# Side-chain chemistry at a thioesterase binding site

An exposed strand edge flanked by loops poses a mixed chemical problem for a helical binder. A helix uses most of its backbone hydrogen bonds internally, so its side chains must satisfy the target's backbone, cover nonpolar surface and accommodate nearby charges. The target here was a thioesterase domain-containing protein from Pseudomonadota, and the binder was a 75-residue miniprotein. Every structure and effect on binding described below came from a prediction model and is an informed estimate, not a measurement.

Target sequence: MVNAHFRHAIRIYWEDTDAGGIVFYGNYLKFMERARTEWLSSLGFEQEGMRHSGEGMFVVADTQMRFIKPARLDDRLTVTVSVINVGRSSVSFAQDVWRGATLLTQGQVRIGWVQSQPGQEDLKPGRIPARILSVLPTPIPTSGA

Starting binder sequence: SSPIERLLEAIIALAQSGKLSKAEKREALDELFVAAEQKFFNFELIKNPSGAERRERANVMALYKEGLALYKANQ

Predicted structure:
Amino acid sequence: MVNAHFRHAIRIYWEDTDAGGIVFYGNYLKFMERARTEWLSSLGFEQEGMRHSGEGMFVVADTQMRFIKPARLDDRLTVTVSVINVGRSSVSFAQDVWRGATLLTQGQVRIGWVQSQPGQEDLKPGRIPARILSVLPTPIPTSGA
Amino acid sequence: SSPIERLLEAIIALAQSGKLSKAEKREALDELFVAAEQKFFNFELIKNPSGAERRERANVMALYKEGLALYKANQ
Repeated sequence: MVNAHFRHAIRIYWEDTDAGGIVFYGNYLKFMERARTEWLSSLGFEQEGMRHSGEGMFVVADTQMRFIKPARLDDRLTVTVSVINVGRSSVSFAQDVWRGATLLTQGQVRIGWVQSQPGQEDLKPGRIPARILSVLPTPIPTSGA
Repeated sequence: SSPIERLLEAIIALAQSGKLSKAEKREALDELFVAAEQKFFNFELIKNPSGAERRERANVMALYKEGLALYKANQ
């Protein structure tokens, strides 16, 4: 059973595979990122808009992955997004990849807020804007780890 | 060779043996793919990999490519 805050559908094309029809693991990271992007958009937050306003942006700070079964050409996948922790400067997600009822890959992803400072090219950690924090769903508890 | 290398080599040998049905060969190669991919991902987490760790990753990559070739031949 998938109890998630958000779901994003992905279809596997040749371009997602290693020429033999097997999805290369790095593409799951892309699918998870797309799902998070769609999730933020559904809450009213576009990545380029936040960047242009000078507020900042989210970046991936940490990723953990468990690969269980491969995805193949023409598979139709569901990528989940569930908030499992909200901090002042970061948000952590559980993101699972399903083919129907079959779990293929499990991920945990932590994203952090970064922003530029005057006269600097470097992006530095910062506080997530309050208007973003105010609309995040209540974290779903995880059983360990 | 490391335990993971020996496991993947054994899977390759079994898949080439002619002893597996088409479906069994596909299942065996699926095991090879996920084991190799887990190793690649875990290697990316190592800040200062040793020469031995780099060699192991390269050998696992070679075995992964062999698995892909067998998978493609088996369709």

The binder's second helix lay against target Tyr25 and the stretch from Thr63 to Arg72, while its third helix met the target loop from Asp18 to Phe24. Each design was compared with the reference, the best design up to that point.

## The second helix and the surface beneath it

The first design changed glutamate 37 to glutamine, phenylalanine 41 to tyrosine and leucine 68 to phenylalanine, and it came out behind in the prediction. In the reference, binder Glu37 rested on target Tyr25, Phe41 spanned target Tyr25, Thr63, Gln64, Met65 and Phe67, and Leu68 lay against target Asp18 and Ile22. The variant had no reliable placement, and the loss could not be assigned to one substitution.

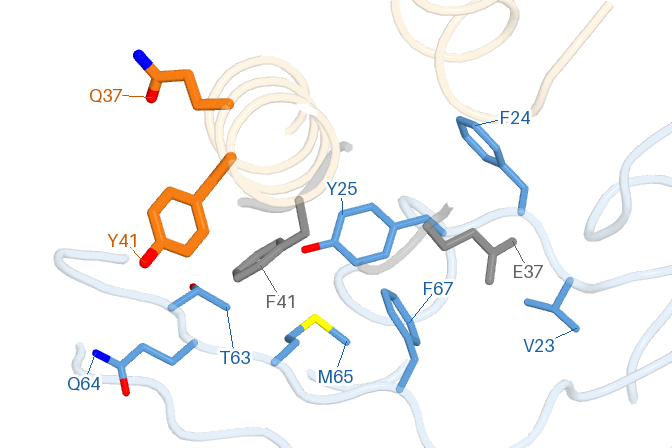
Phenylalanine 41 to tyrosine and glutamate 37 to glutamine near target Tyr25, Met65 and Phe67, with old side chains gray, new ones orange and target residues blue. Throughout, dashed lines are the polar contacts of just the one model drawn; some don't hold up in repeat predictions, and the text doesn't count them.

Changing arginine 26 to glutamate put the next design ahead in the prediction. Binder Arg26 had pressed against target Arg72, bringing two positive charges together. Glutamate kept the contact with the opposite charge, so relief of repulsion was the likely benefit, even though binder Tyr64 lost its contact with target Phe24. This design became the reference.

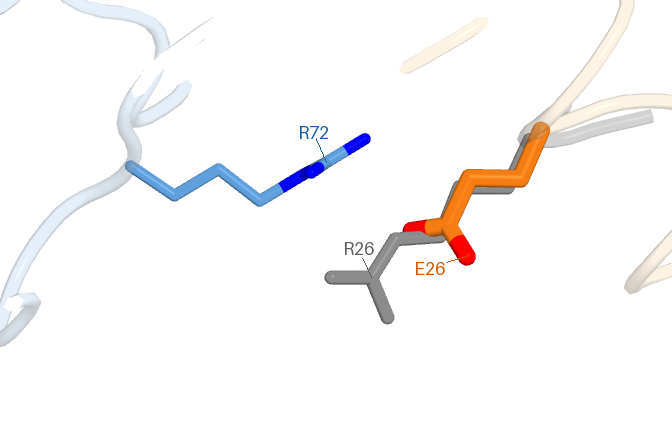
Arginine 26 to glutamate beside target Arg72.

With phenylalanine 41 changed to valine, the design fell far behind in the prediction. The binder's ring had bridged target Tyr25 and the strand from Thr63 to Phe67, and without it the model found no dependable arrangement. Valine, though also hydrophobic, was probably too short to cover so broad a patch.

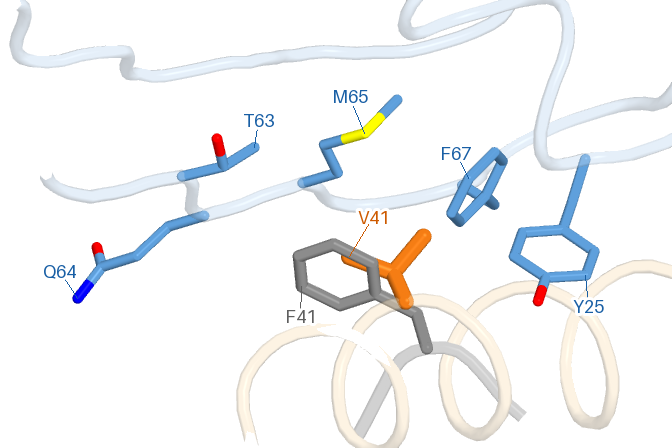
Phenylalanine 41 to valine among target Tyr25, Thr63, Gln64, Met65 and Phe67.

A design combining aspartate 30 to glutamate, phenylalanine 41 to leucine and tyrosine 64 to proline also came out far behind. Binder Asp30 had touched target Pro70 and formed a salt bridge with Arg72, while binder Tyr64 had hydrogen-bonded to target Asp18. A longer acid, a missing ring and a proline within a helix could each have contributed, and the complex was too uncertain to distinguish them.

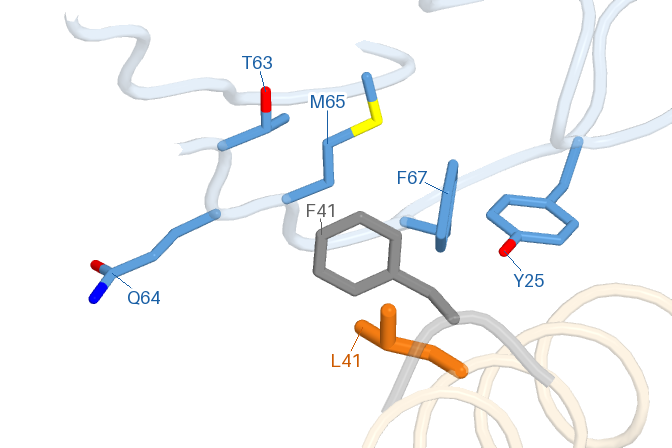
Phenylalanine 41 to leucine near target Tyr25, Met65 and Phe67.

## The third helix and the target loop around Ile22

Substituting leucine 68 to aspartate left the prediction about level, and the reference was retained. Binder Leu68 had lain against target Asp18 and Ile22, whereas the aspartate formed a salt bridge with target Arg88 in a different binding arrangement. The tie therefore did not show that the original site tolerated an acid, which would have sat close to the target's own Asp18.

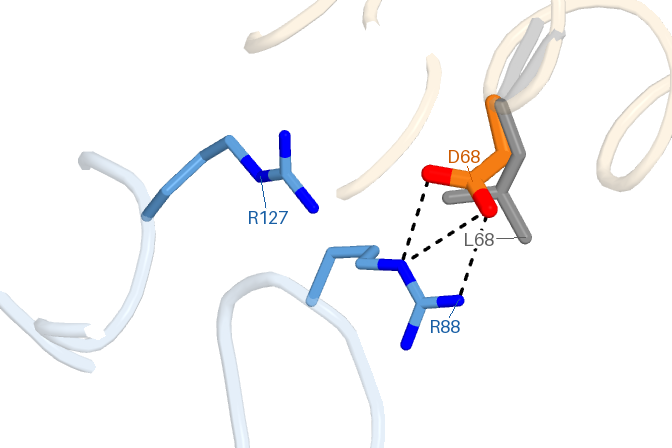
Leucine 68 to aspartate with target Arg88 and Arg127, the old binder overlaid on the new pose.

Phenylalanine 41 to valine, glutamate 44 to serine and tyrosine 71 to tryptophan together left the design far behind. Binder Glu44 had only grazed target Tyr25, but Tyr71 had covered target Ile22 and hydrogen-bonded to Arg72 through a hydroxyl that tryptophan lacks. No trustworthy complex emerged. Since Val41 alone had caused a large predicted loss, the result said little about the other two substitutions.

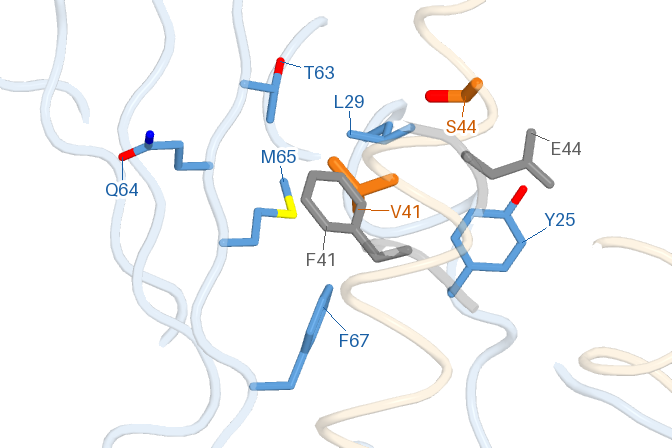
Phenylalanine 41 to valine and glutamate 44 to serine near target Tyr25, Leu29 and Phe67.

On its own, leucine 68 to phenylalanine came out behind in the prediction. The binder's leucine had fitted against target Asp18 and Ile22, and the larger, rigid ring gave no well-defined complex. Shape apparently mattered more than added hydrophobic surface at this loop, which may also account for some of the first design's loss.

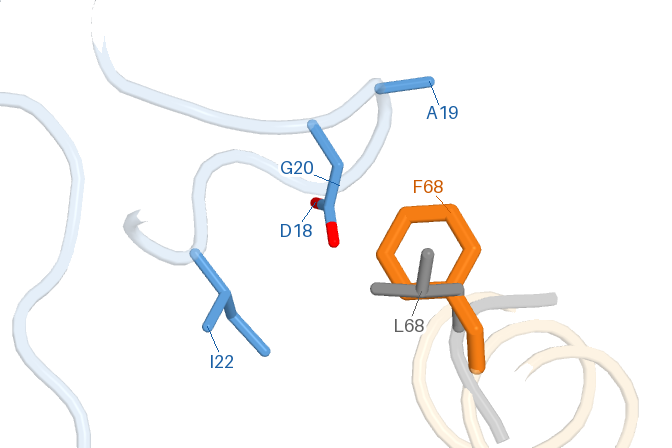
Leucine 68 to phenylalanine beside target Asp18, Ala19, Gly20 and Ile22.

The prediction placed a design with aspartate 30 to asparagine, glutamate 37 to arginine and leucine 68 to methionine far behind. These substitutions removed the charge paired with target Arg72, put a long cation where the binder had met target Tyr25, and offered target Ile22 a more flexible partner. With the binder's position unresolved, their separate costs remained unknown.

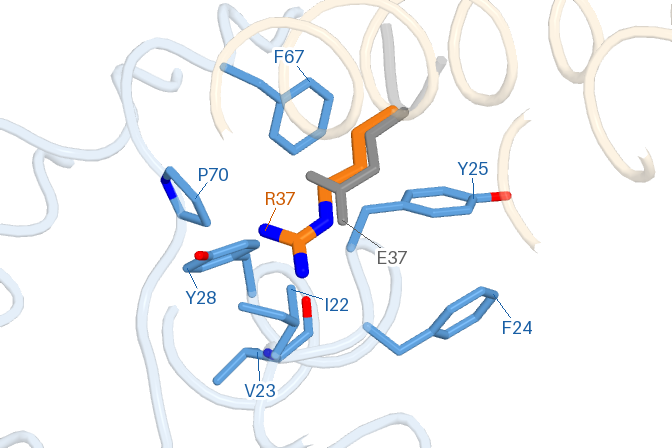
Glutamate 37 to arginine near target Val23, Phe24, Tyr25 and Phe67, the variant overlaid on the earlier design's pose.

## The strand edge and the adjoining loop

Changing glutamine 38 to asparagine, valine 60 to isoleucine and tyrosine 71 to phenylalanine brought the design out far behind. Binder Gln38 had hydrogen-bonded to the backbone of target Met65 and Phe67 while lying against the latter, and Val60 had made no lasting contact. The variant could not be placed with confidence. Shortening the amide and removing the hydroxyl that met target Arg72 were both plausible causes, but neither was isolated.

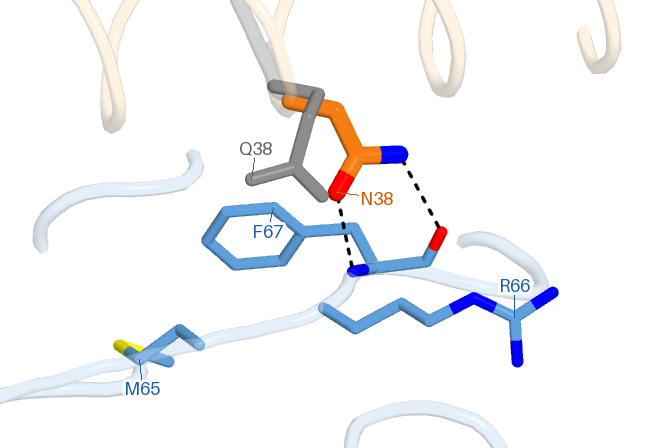
Glutamine 38 to asparagine beside target Met65, Arg66 and Phe67.

A single substitution, glutamine 38 to glutamate, came out behind in the prediction. The binder's glutamine could both donate and accept hydrogen bonds at the backbone of target Met65 and Phe67. Charged glutamate has nearly the same shape but can only accept, and it yielded no settled complex. The strand edge thus seemed to favor a neutral amide.

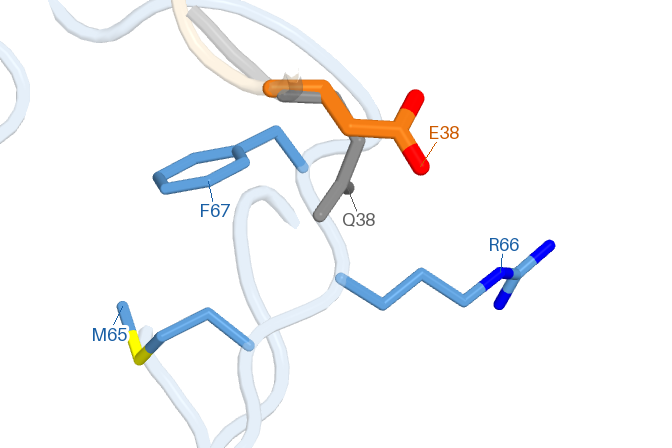
Glutamine 38 to glutamate beside target Met65, Arg66 and Phe67.

When aspartate 30 was changed to tyrosine, the design ended far behind in the prediction. A bulky neutral ring replaced the small acid that had rested on target Pro70 and paired with Arg72, and the binding arrangement became uncertain. Lost charge, crowding or both could explain this.

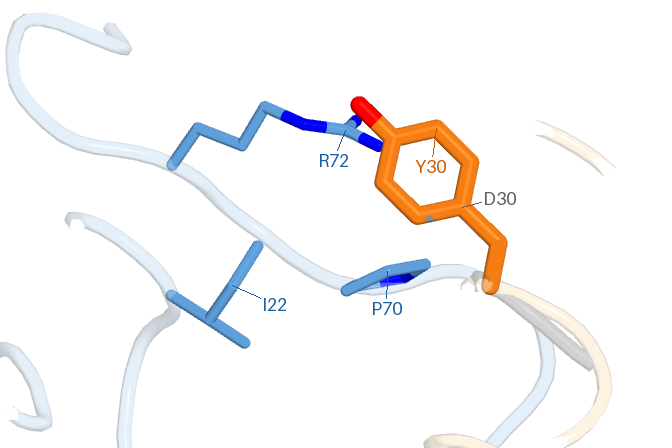
Aspartate 30 to tyrosine near target Ile22, Pro70 and Arg72, the variant overlaid on the earlier design's pose.

Aspartate 30 to tryptophan, phenylalanine 40 to methionine and tyrosine 71 to glutamate likewise came out far behind, with no credible placement. The binder gave up its Asp30 salt bridge to target Arg72, along with the rings that had covered target Tyr25 and Ile22. The loss was consistent with the effect of tyrosine at position 30, although the other substitutions could have added to it.

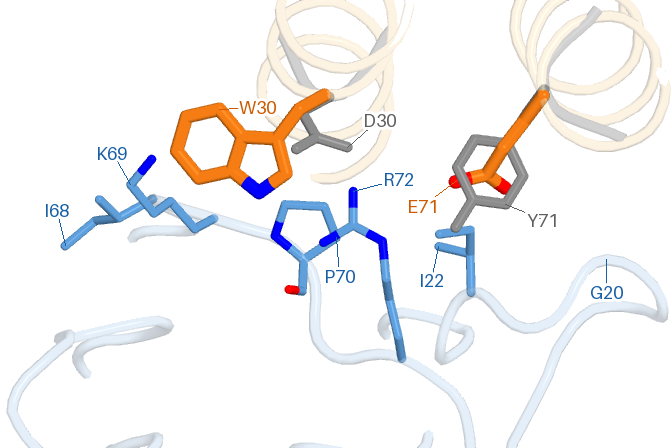
Aspartate 30 to tryptophan and tyrosine 71 to glutamate near target Ile22, Pro70 and Arg72, the variant overlaid on the earlier design's pose.

## The surroundings of target Tyr25 and the interface rim

Glutamate 37 to asparagine carried the design far ahead in the prediction. Whereas binder Glu37 had simply leaned on target Tyr25, asparagine hydrogen-bonded to the backbone of target Val23 and Tyr25 and made contact with Tyr25 and Phe67. Binder Glu44 also gained a hydrogen bond and closer packing with target Tyr25, and binder Met61 reached target Phe24. A short, neutral amide appeared to match this backbone and let neighboring residues settle. The longer glutamine had been tried only alongside other substitutions, so its own effect was unknown. The Asn37 design became the reference.

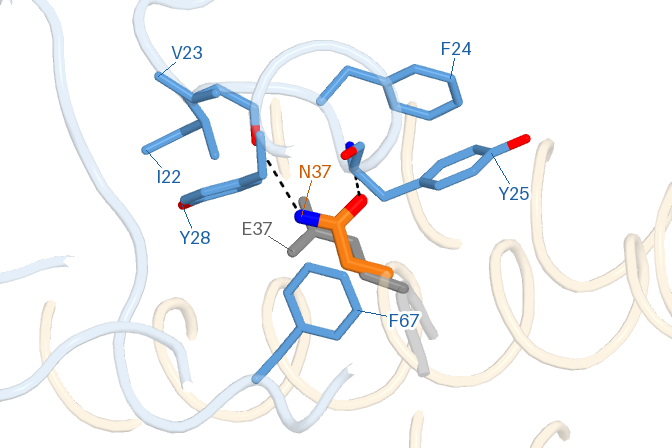
Glutamate 37 to asparagine among target Val23, Phe24, Tyr25 and Phe67.

Changing glycine 51 to proline made no appreciable difference to the prediction. Neither residue had a steady contact with the target from this position in the third helix. Binder Tyr64 lost its hydrogen bond to target Asp18 without evident cost, and the substitution was not kept at this stage.

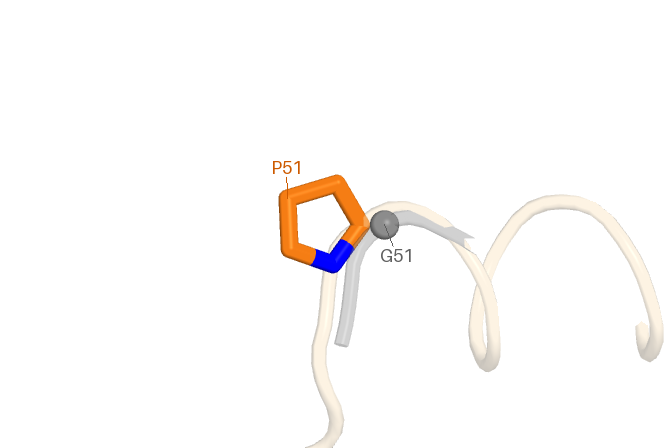
Glycine 51 to proline, with no target residue close enough to be drawn.

A design with leucine 7 to arginine, glutamate 26 to aspartate and glycine 51 to proline came out ahead, and all three substitutions entered the reference. Binder positions 7 and 51 had no persistent target contact before or after. Glu26 had by then formed a salt bridge with target Arg72, which the shorter Asp26 only brushed. The contacts therefore did not explain the predicted gain, and no single substitution could be credited.

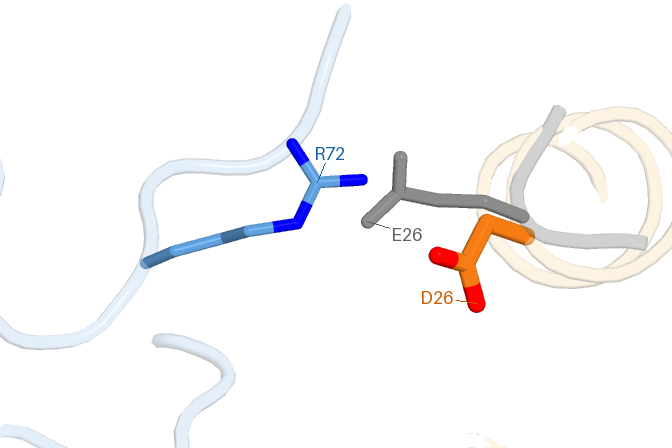
Glutamate 26 to aspartate beside target Arg72.

Valine 34 to isoleucine, phenylalanine 41 to isoleucine and leucine 68 to methionine put the design far behind in the prediction. Binder Ile34 kept valine's contacts with target Phe67, Ile68 and Lys69 and added Pro70. Binder Ile41 retained target Tyr25, Met65 and Phe67 and gained Leu29, but lost Thr63 and Gln64. Binder Met68 stayed on target Ile22 while exchanging Asp18 for Gly20. Reduced coverage of the strand agreed with the earlier valine result at position 41, though the three effects were not separable.

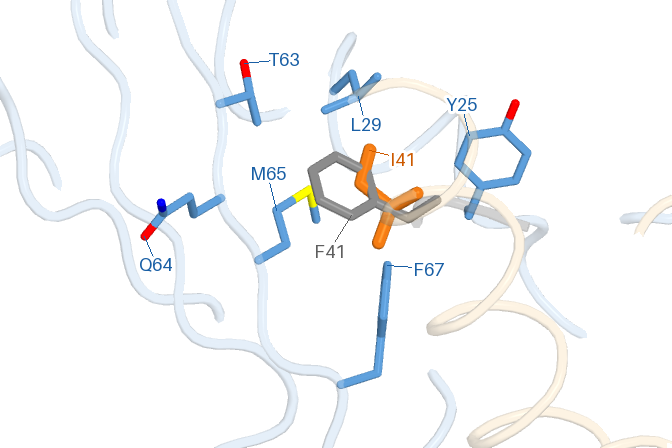
Phenylalanine 41 to isoleucine among target Tyr25, Leu29, Thr63, Gln64, Met65 and Phe67.

## What the target wants from a binder

The best design overall carried Arg7, Asp26, Asn37 and Pro51. It came out far ahead of the starting binder in the prediction, with a confidently modelled interface.

Final binder sequence: SSPIERRLEAIIALAQSGKLSKAEKDEALDELFVAANQKFFNFELIKNPSPAERRERANVMALYKEGLALYKANQ

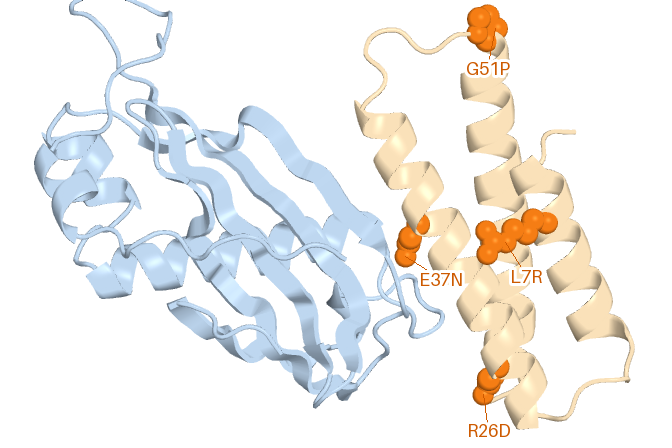
The final complex, with the target pale blue, the binder pale orange and side chains that differ from the start as orange spheres.

The predictions favored a core of two neutral amides and an aromatic ring on the binder's second helix. Asn37 bonded to the backbone of target Val23 and Tyr25, Gln38 bonded to that of Met65 and Phe67, and Phe41 covered the surface between Tyr25 and the strand. Near target Arg72, they favored a small acid at binder position 30 and an acid over arginine at 26.

Around this core, binder Phe33, Leu68 and Tyr71 covered target Ile22, with Tyr71 also bonding to Arg72, and Val34 lay against target Phe67 to Lys69. Binder Phe40, Glu44, Met61 and Tyr64 lined target Phe24 and Tyr25, with Tyr64 also bonding to Asp18. Most of these supporting positions were never varied alone, so their preferences were less certain.

The clearest things to avoid in the binder, according to the predictions, were glutamate in place of either amide, a small aliphatic side chain at 41, a positive charge at 26, and a bulky ring at 30 or 68.